# Mutating a minibinder against an Anaeromyxobacter protein

The target was the probable Fe(2+)-trafficking protein from Anaeromyxobacter sp.

Target sequence: MARMVMCKKLGKELPGLTFKPFPNELGQRIYDSVSQDAWKLWLEHFKMIMNEYRLSPADPRSQEILYQQAEQFFFSEGAQLPPDYRPPRSKG

Starting binder sequence: SELSEKQIIDLVRFAKNWLREARRLLREGKISKETGENAVIIGSAVEQVLRDYLDDEYFELIEEILQ

The predicted pose of the binder on its target:
């Protein structure tokens, strides 16, 4: 029935997406390790991004903003970090 | 916080407009094939998660309202 993934964002096994959301390695990573529930949480964040950036399908920079924001949301601690945020690599 | 019905309708409208615009720009040759195809995939992904969030019957009702 539903394909199960170990959801990186929520830290438990949950139903995964039925589609690959982005046409790249990030999309595959999300498909493999992000649940439907986590993707739904992304919708709330995405709404904020839409208000901030005025996204357009005509602009590859809009796609890059979406990729960067999605990667940070699902795979880092800060879901609402600004675009110029630097991850704290030197601290554990 | 939980998405309101108005926010959900706004997201569905965004996905539909994004897809319509991406497909138009591809057809008219105004963006590269790669950019346009990627835009279609992104818009379709947003649309699909909204279908999963709402279930298909409610999503289709929203589509009818937006037409």
């Amino acid at each position: 029935m539903a394909r199960m993934v170990m959801c990186k964002k929520l830290g438990k096994e949950l139903p995964g997406l039925t589609f690959k959301p982005f046409p790249n390695e990030l999309g595959q990573r999300i498909y493999d390790s992000v649940s439907q529930d986590a993707w739904k949480l992304w919708l709330e964040h995405f709404k904020m991004i839409m208000n901030e950036y005025r996204l357009s399908p005509a602009d590859p920079r809009s796609q890059e903003i979406l990729y960067q924001q999605a990667e940070q949301f699902f795979f880092s601690e800060g879901a609402q970090l600004p675009p110029d945020y630097r991850p704290p690599r030197s601290k554990g | 916080s939980e998405l309101s019905e108005k926010q959900i309708i706004d997201l569905v409208r965004f996905a539909k407009n994004w897809l319509r615009e991406a497909r138009r720009l591809l057809r008219e040759g105004k963006i590269s094939k790669e950019t346009g195809e990627n835009a279609v995939i992104i818009g379709s992904a947003v649309e699909q998660v909204l279908r999963d969030y709402l279930d298909d019957e409610y999503f289709e009702l929203i589509e009818e309202i937006l037409q």

All structures and binding effects were predicted by computer, not measured.

## Step 1: Leu3→Phe and Gln48→Asn

In predicted binding, this variant was essentially unchanged. Binder Leu3, in the N-terminal loop, had rested on target Leu43 and Glu44, whereas the phenylalanine lay against Lys40 and Glu44. In helix 2, the shorter Asn48 still reached target Phe19. These positions apparently traded or kept contacts more than they added any, and the starting design stayed.

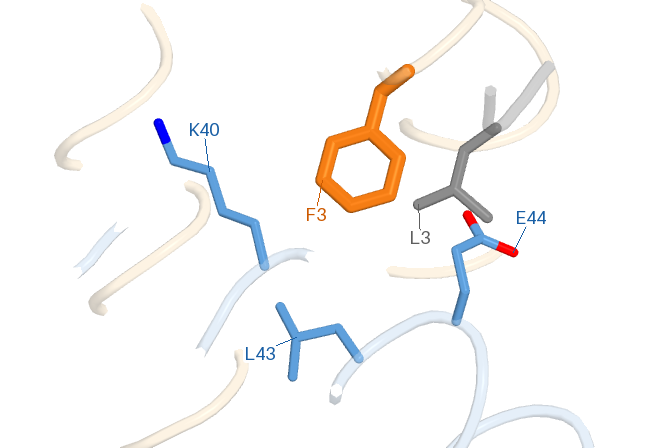
Leu3→Phe beside target Lys40, Leu43 and Glu44, with the old side chain gray, the new one orange and target residues blue. In every panel, a dashed line is a polar contact in that particular model; the description keeps to bonds found in a majority of the models.

## Step 2: Gln7→Thr and Tyr53→Met

With these mutations present, the binder's hold was predicted to tighten slightly. Gln7, in helix 1, had grazed target Lys47, and threonine grazed Glu44 instead. Met53, in helix 2, leaned on target Lys40 as tyrosine had. Such similar contacts did not explain the gain. Both mutations were carried forward.

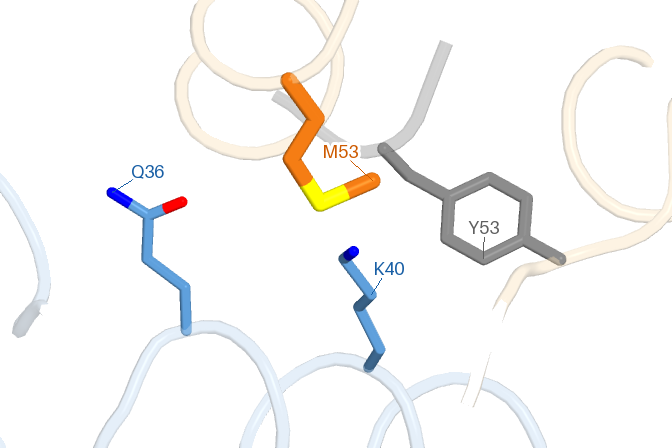
Tyr53→Met beside target Gln36 and Lys40.

## Step 3: Trp18→Ala and Ala39→Tyr

Incorporating this pair sharply reduced predicted affinity. Binder Trp18 had covered target Pro57, while Ala39 had just brushed target Pro57 and Gln63. The variant could not be placed reliably, so its contacts were unknown. Tyrosine may have been too bulky for the alanine's space, or Ala18 too small to cover the proline. Neither was kept.

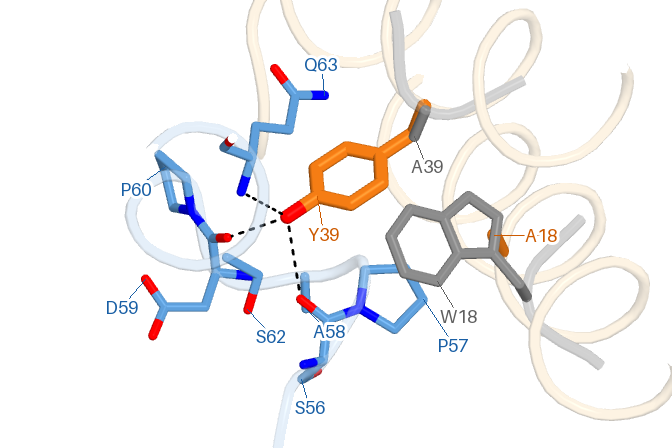
Ala39→Tyr and Trp18→Ala near target Ser56 through Pro60, Ser62 and Gln63.

## Step 4: Leu3→Phe, Thr35→Leu and Val49→Ser

Computed against the best design so far, the outcome was strongly positive for binding. Binder Phe3 spanned target Lys40, Leu43 and Glu44, where leucine had met only Glu44. In helix 2, Leu35 preserved a backbone hydrogen bond to target Gln63 and added nonpolar contact with Pro60. Binder Ser49 exchanged valine's packing against target Phe19 and Trp39 for a hydrogen bond to Trp39, whose ring NH can pair with a hydroxyl.

Phe3 had brought no net gain in step 1, but the credit here could not be divided. All three mutations were carried forward.

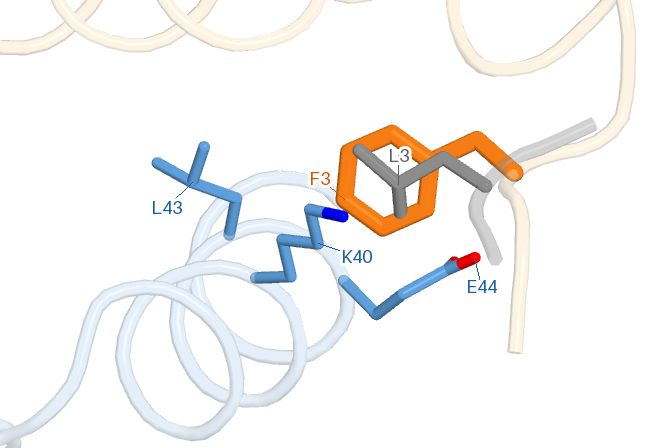
Leu3→Phe with target Lys40, Leu43 and Glu44.

## Step 5: Leu11→Glu and Ile31→Thr

Following these mutations, the modelled complex was far less stable. Binder Leu11 had nestled against target Leu43 and Lys47. Glutamate formed a salt bridge with Lys47, but left Leu43 and approached the target's negatively charged Glu44. Binder Phe3 and Val46 also lost Leu43, while Thr31, in a loop, settled against target Ala58. The salt bridge probably could not repay the repulsion and lost hydrophobic packing. Both mutations were dropped.

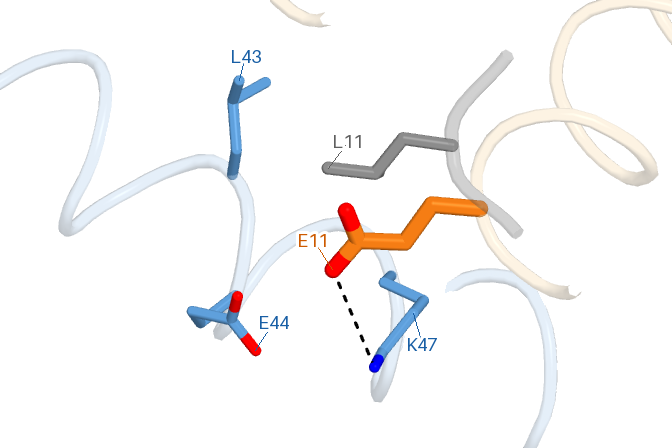
Leu11→Glu among target Leu43, Glu44 and Lys47.

## Step 6: Thr7→Glu, Trp18→Phe and Leu35→Thr

Predicted binding was impaired in this variant. Binder Trp18 had touched target Ser56, Pro57 and Leu66, but the smaller ring retained only Pro57. Binder Glu7 lay against target Lys47 without a salt bridge, and Thr35 kept leucine's contacts while adding target Ala58. No single cause stood out, and the set was discarded.

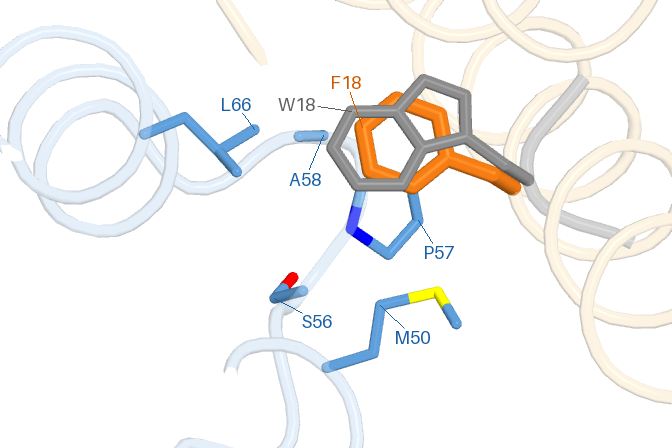
Trp18→Phe near target Met50, Ser56, Pro57, Ala58 and Leu66.

## Step 7: Leu35→Thr and Asn38→Leu

With this pair in place, the binder's hold was predicted to loosen. Thr35 kept the same target partners, Pro60 and Gln63. Binder Asn38 had sat against target Pro23, but leucine only skimmed Pro23, Gln63 and Tyr67, and binder Ile42 lost target Phe22 and Tyr67. Poorer seating of helix 2 was a plausible cause. Neither mutation was retained.

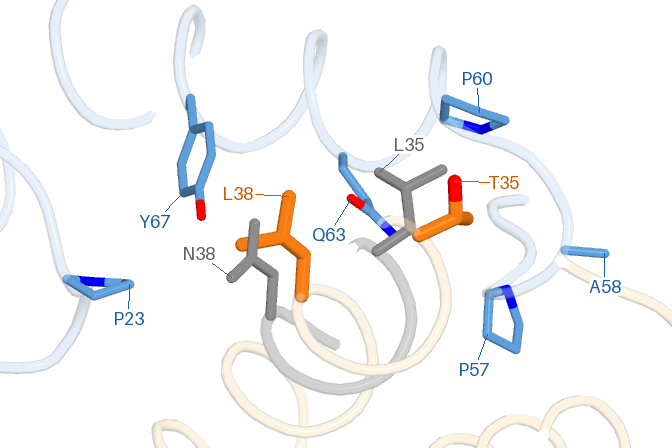
Leu35→Thr and Asn38→Leu near target Pro23, Pro60, Gln63 and Tyr67.

## Step 8: Trp18→Ile and Ile42→Tyr

Incorporating these mutations greatly boosted predicted affinity. Binder Ile42 had contacted target Phe22, Gln63 and Tyr67. Tyrosine reached into a largely aromatic pocket of target Phe22, Trp39, Phe46 and Leu66 and hydrogen-bonded to target Trp42. A ring tipped with a hydroxyl seemed well matched to a nonpolar site offering a polar partner.

Binder Asn38 also gained hydrogen bonds to target Gln63 and Tyr67, while Ile18 kept only target Pro57. The contacts pointed to Tyr42, although it was not tested alone. Both mutations were carried forward.

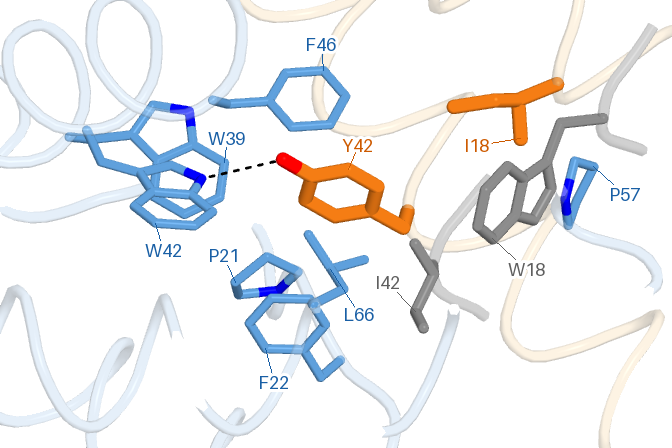
Ile42→Tyr and Trp18→Ile with target Phe22, Trp39, Trp42, Phe46, Pro57 and Leu66.

## Step 9: Leu11→Val, Ala39→Asn and Met53→Tyr

Against the best design so far, the computed outcome was strongly negative for binding. Binder Leu11 had bridged target Leu43, Phe46 and Lys47, Ala39 had lain near target Pro57 and Gln63, and Met53 had met target Lys40. No dependable arrangement emerged for the variant, so a gap at position 11 or crowding at 39 remained conjecture. The set was rejected.

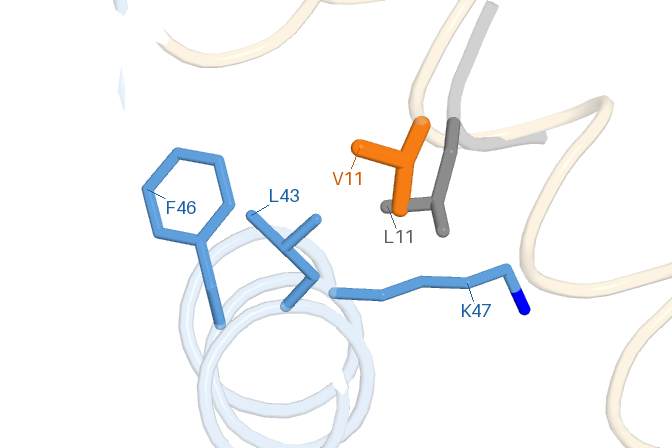
Leu11→Val beside target Leu43, Phe46 and Lys47.

## Step 10: Phe14→Val, Glu21→Met and Tyr42→Val

After these mutations, the complex was predicted to be much less stable. Binder Val42 kept target Phe22 and Leu66 but lost Trp39, Phe46 and the hydrogen bond to Trp42. In helix 1, Val14 retained target Phe46 and Met50 but not Lys47, and Met21 touched target Pro57 as glutamate had. Replacing two rings with valines probably left the interface underfilled. None was adopted.

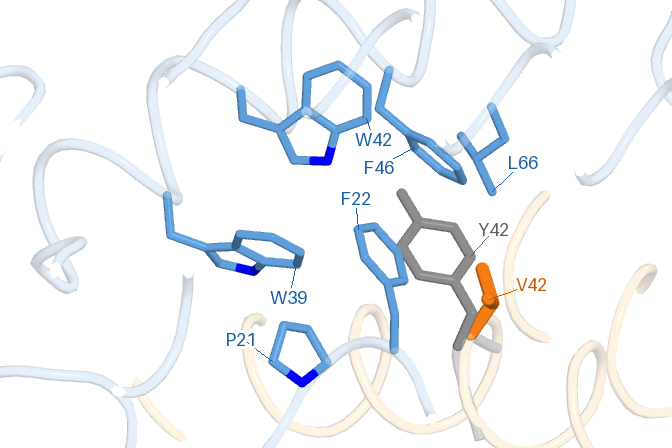
Tyr42→Val among target Phe22, Trp39, Trp42, Phe46 and Leu66.

## Step 11: Leu11→Ile, Phe14→Trp and Glu21→His

In modelled binding, this variant was severely impaired. Binder Ile11 held only target Leu43, Trp14 kept target Phe46 and Met50 but lost Lys47, and His21 found no lasting partner in place of target Pro57. Binder Thr7 also lost its hydrogen bond to Lys47. Positions 11 and 14 stayed hydrophobic, so side-chain shape may have mattered too. These mutations were set aside.

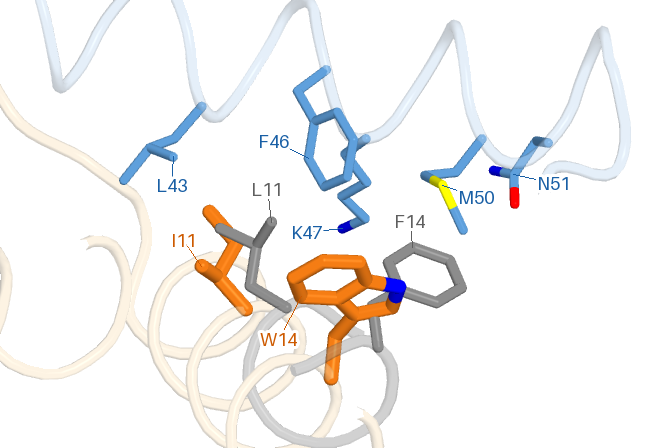
Phe14→Trp and Leu11→Ile facing target Leu43, Phe46, Lys47, Met50 and Asn51.

## Step 12: Lys6→Glu and Tyr42→Ile

With both mutations present, the predicted hold on the target loosened. Binder Glu6 removed a positive charge near target Lys47 but made little contact with it. Binder Ile42 kept target Phe22 and turned to Pro57, Gln63 and Tyr67, giving up the rest of the pocket and its hydrogen bond. That loss likely outweighed any relief from repulsion, and the pair was dropped.

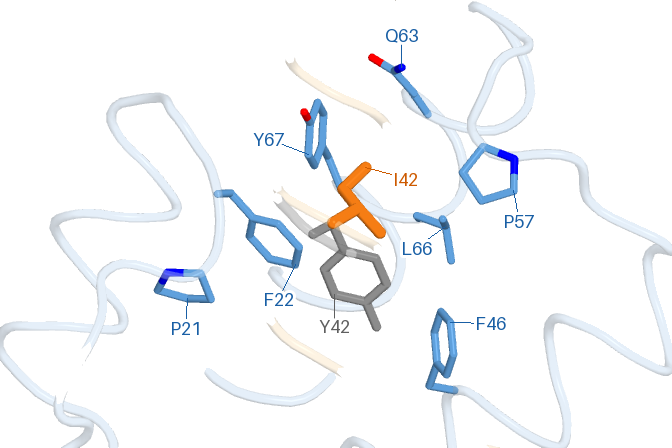
Tyr42→Ile near target Phe22, Phe46, Pro57, Gln63 and Tyr67.

## Step 13: Phe3→Lys, Glu21→Ile and Ala45→Met

Incorporating this set cut expected affinity steeply. Binder Phe3 had covered target Lys40, Leu43 and Glu44, Glu21 had met target Pro57, and Ala45 had fitted against target Phe19 and Pro21. The new placement was too uncertain to interpret. Lysine might have been repelled by target Lys40, or methionine might have lacked room. Nothing was carried forward.

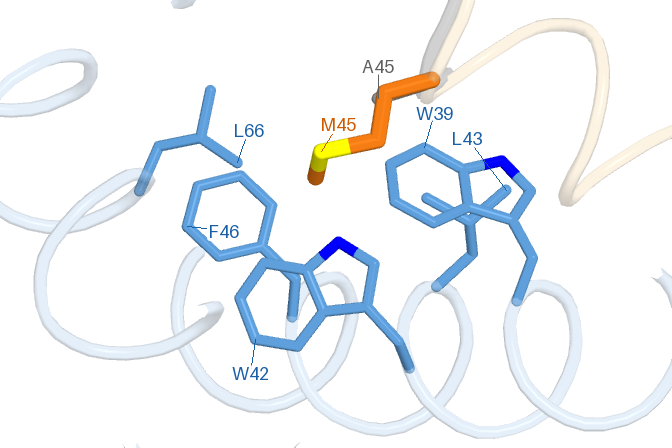
Ala45→Met near target Trp39, Trp42, Leu43, Phe46 and Leu66, with the old binder laid onto the new pose.

## Step 14: Thr7→Asp, Ile18→Ser and Asn38→Phe

Computed against the best design so far, the outcome was roughly flat for binding. Binder Asp7 replaced a hydrogen bond to target Lys47 with a salt bridge, and Ser18 still touched target Pro57. Binder Phe38 traded asparagine's hydrogen bonds for packing across target Phe22, Pro23, Gln63, Leu66 and Tyr67. The binder also shifted, and its Phe3 lost target Lys40. Gains and losses may have cancelled, and the mutations were not kept.

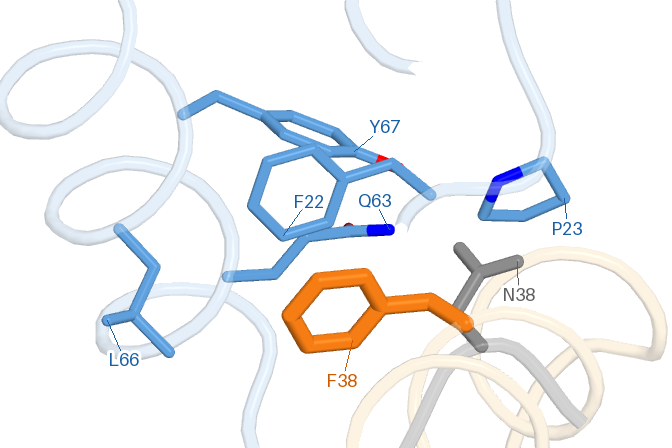
Asn38→Phe with target Phe22, Pro23, Gln63, Leu66 and Tyr67.

## Step 15: Leu35→Thr, Tyr42→Ile and Met53→Tyr

Following these mutations, the predicted complex was less stable. Binder Tyr53 added hydrogen bonds to the target backbone at Gln36 and Lys40. However, Thr35 lost packing against target Gln63, and Ile42 again forfeited target Trp39, Trp42, Phe46 and Leu66. The new bonds apparently could not compensate, and the set was discarded.

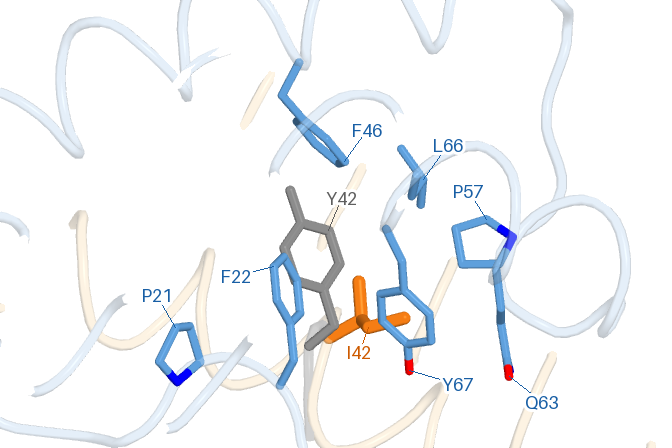
Tyr42→Ile among target Phe22, Phe46, Pro57, Leu66 and Tyr67.

## The resulting design and what the target wants

The overall best design came from step 8 and was predicted to bind far better than the start. It carried Leu3→Phe, Gln7→Thr, Trp18→Ile, Thr35→Leu, Ile42→Tyr, Val49→Ser and Tyr53→Met, and its interface was modelled with confidence.

Final sequence: SEFSEKTIIDLVRFAKNILREARRLLREGKISKELGENAVIYGSAVEQSLRDMLDDEYFELIEEILQ

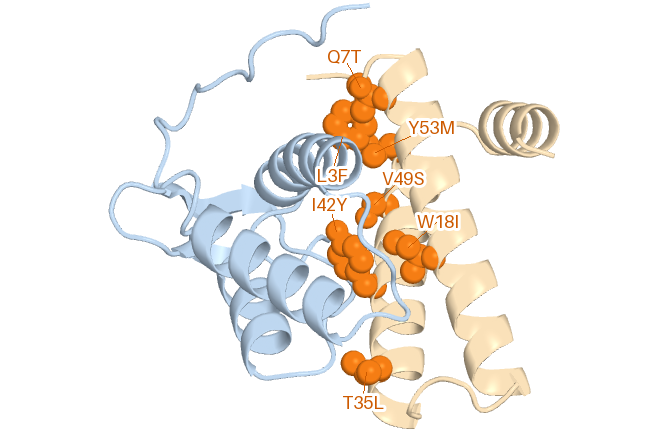
The final complex, with the target pale blue, the binder pale orange and side chains that differ from the start as orange spheres.

On binder helix 2, the predictions favored tyrosine at 42, filling the target's aromatic pocket and bonding to its Trp42. They also favored leucine at 35 against target Pro60, with a small hydrogen-bonding residue at 49 beside target Trp39. On helix 1, they favored Leu11 and Phe14 over target Leu43, Phe46 and Met50, with polar Thr7 and acidic Asp10 engaging target Lys47. Binder Phe3 extended that hydrophobic cover from the loop. Position 18 did not need a large ring to meet target Pro57, and 38 appeared to accept either asparagine or phenylalanine.

The predictions disfavored smaller aliphatic residues at binder position 42, charge or altered branching at 11, and threonine at 35. Variants that enlarged Ala39 or Ala45, replaced Phe14 or Glu21, or put lysine at 3 also fared poorly. Because mutations always came in groups, each of these preferences remained an inference.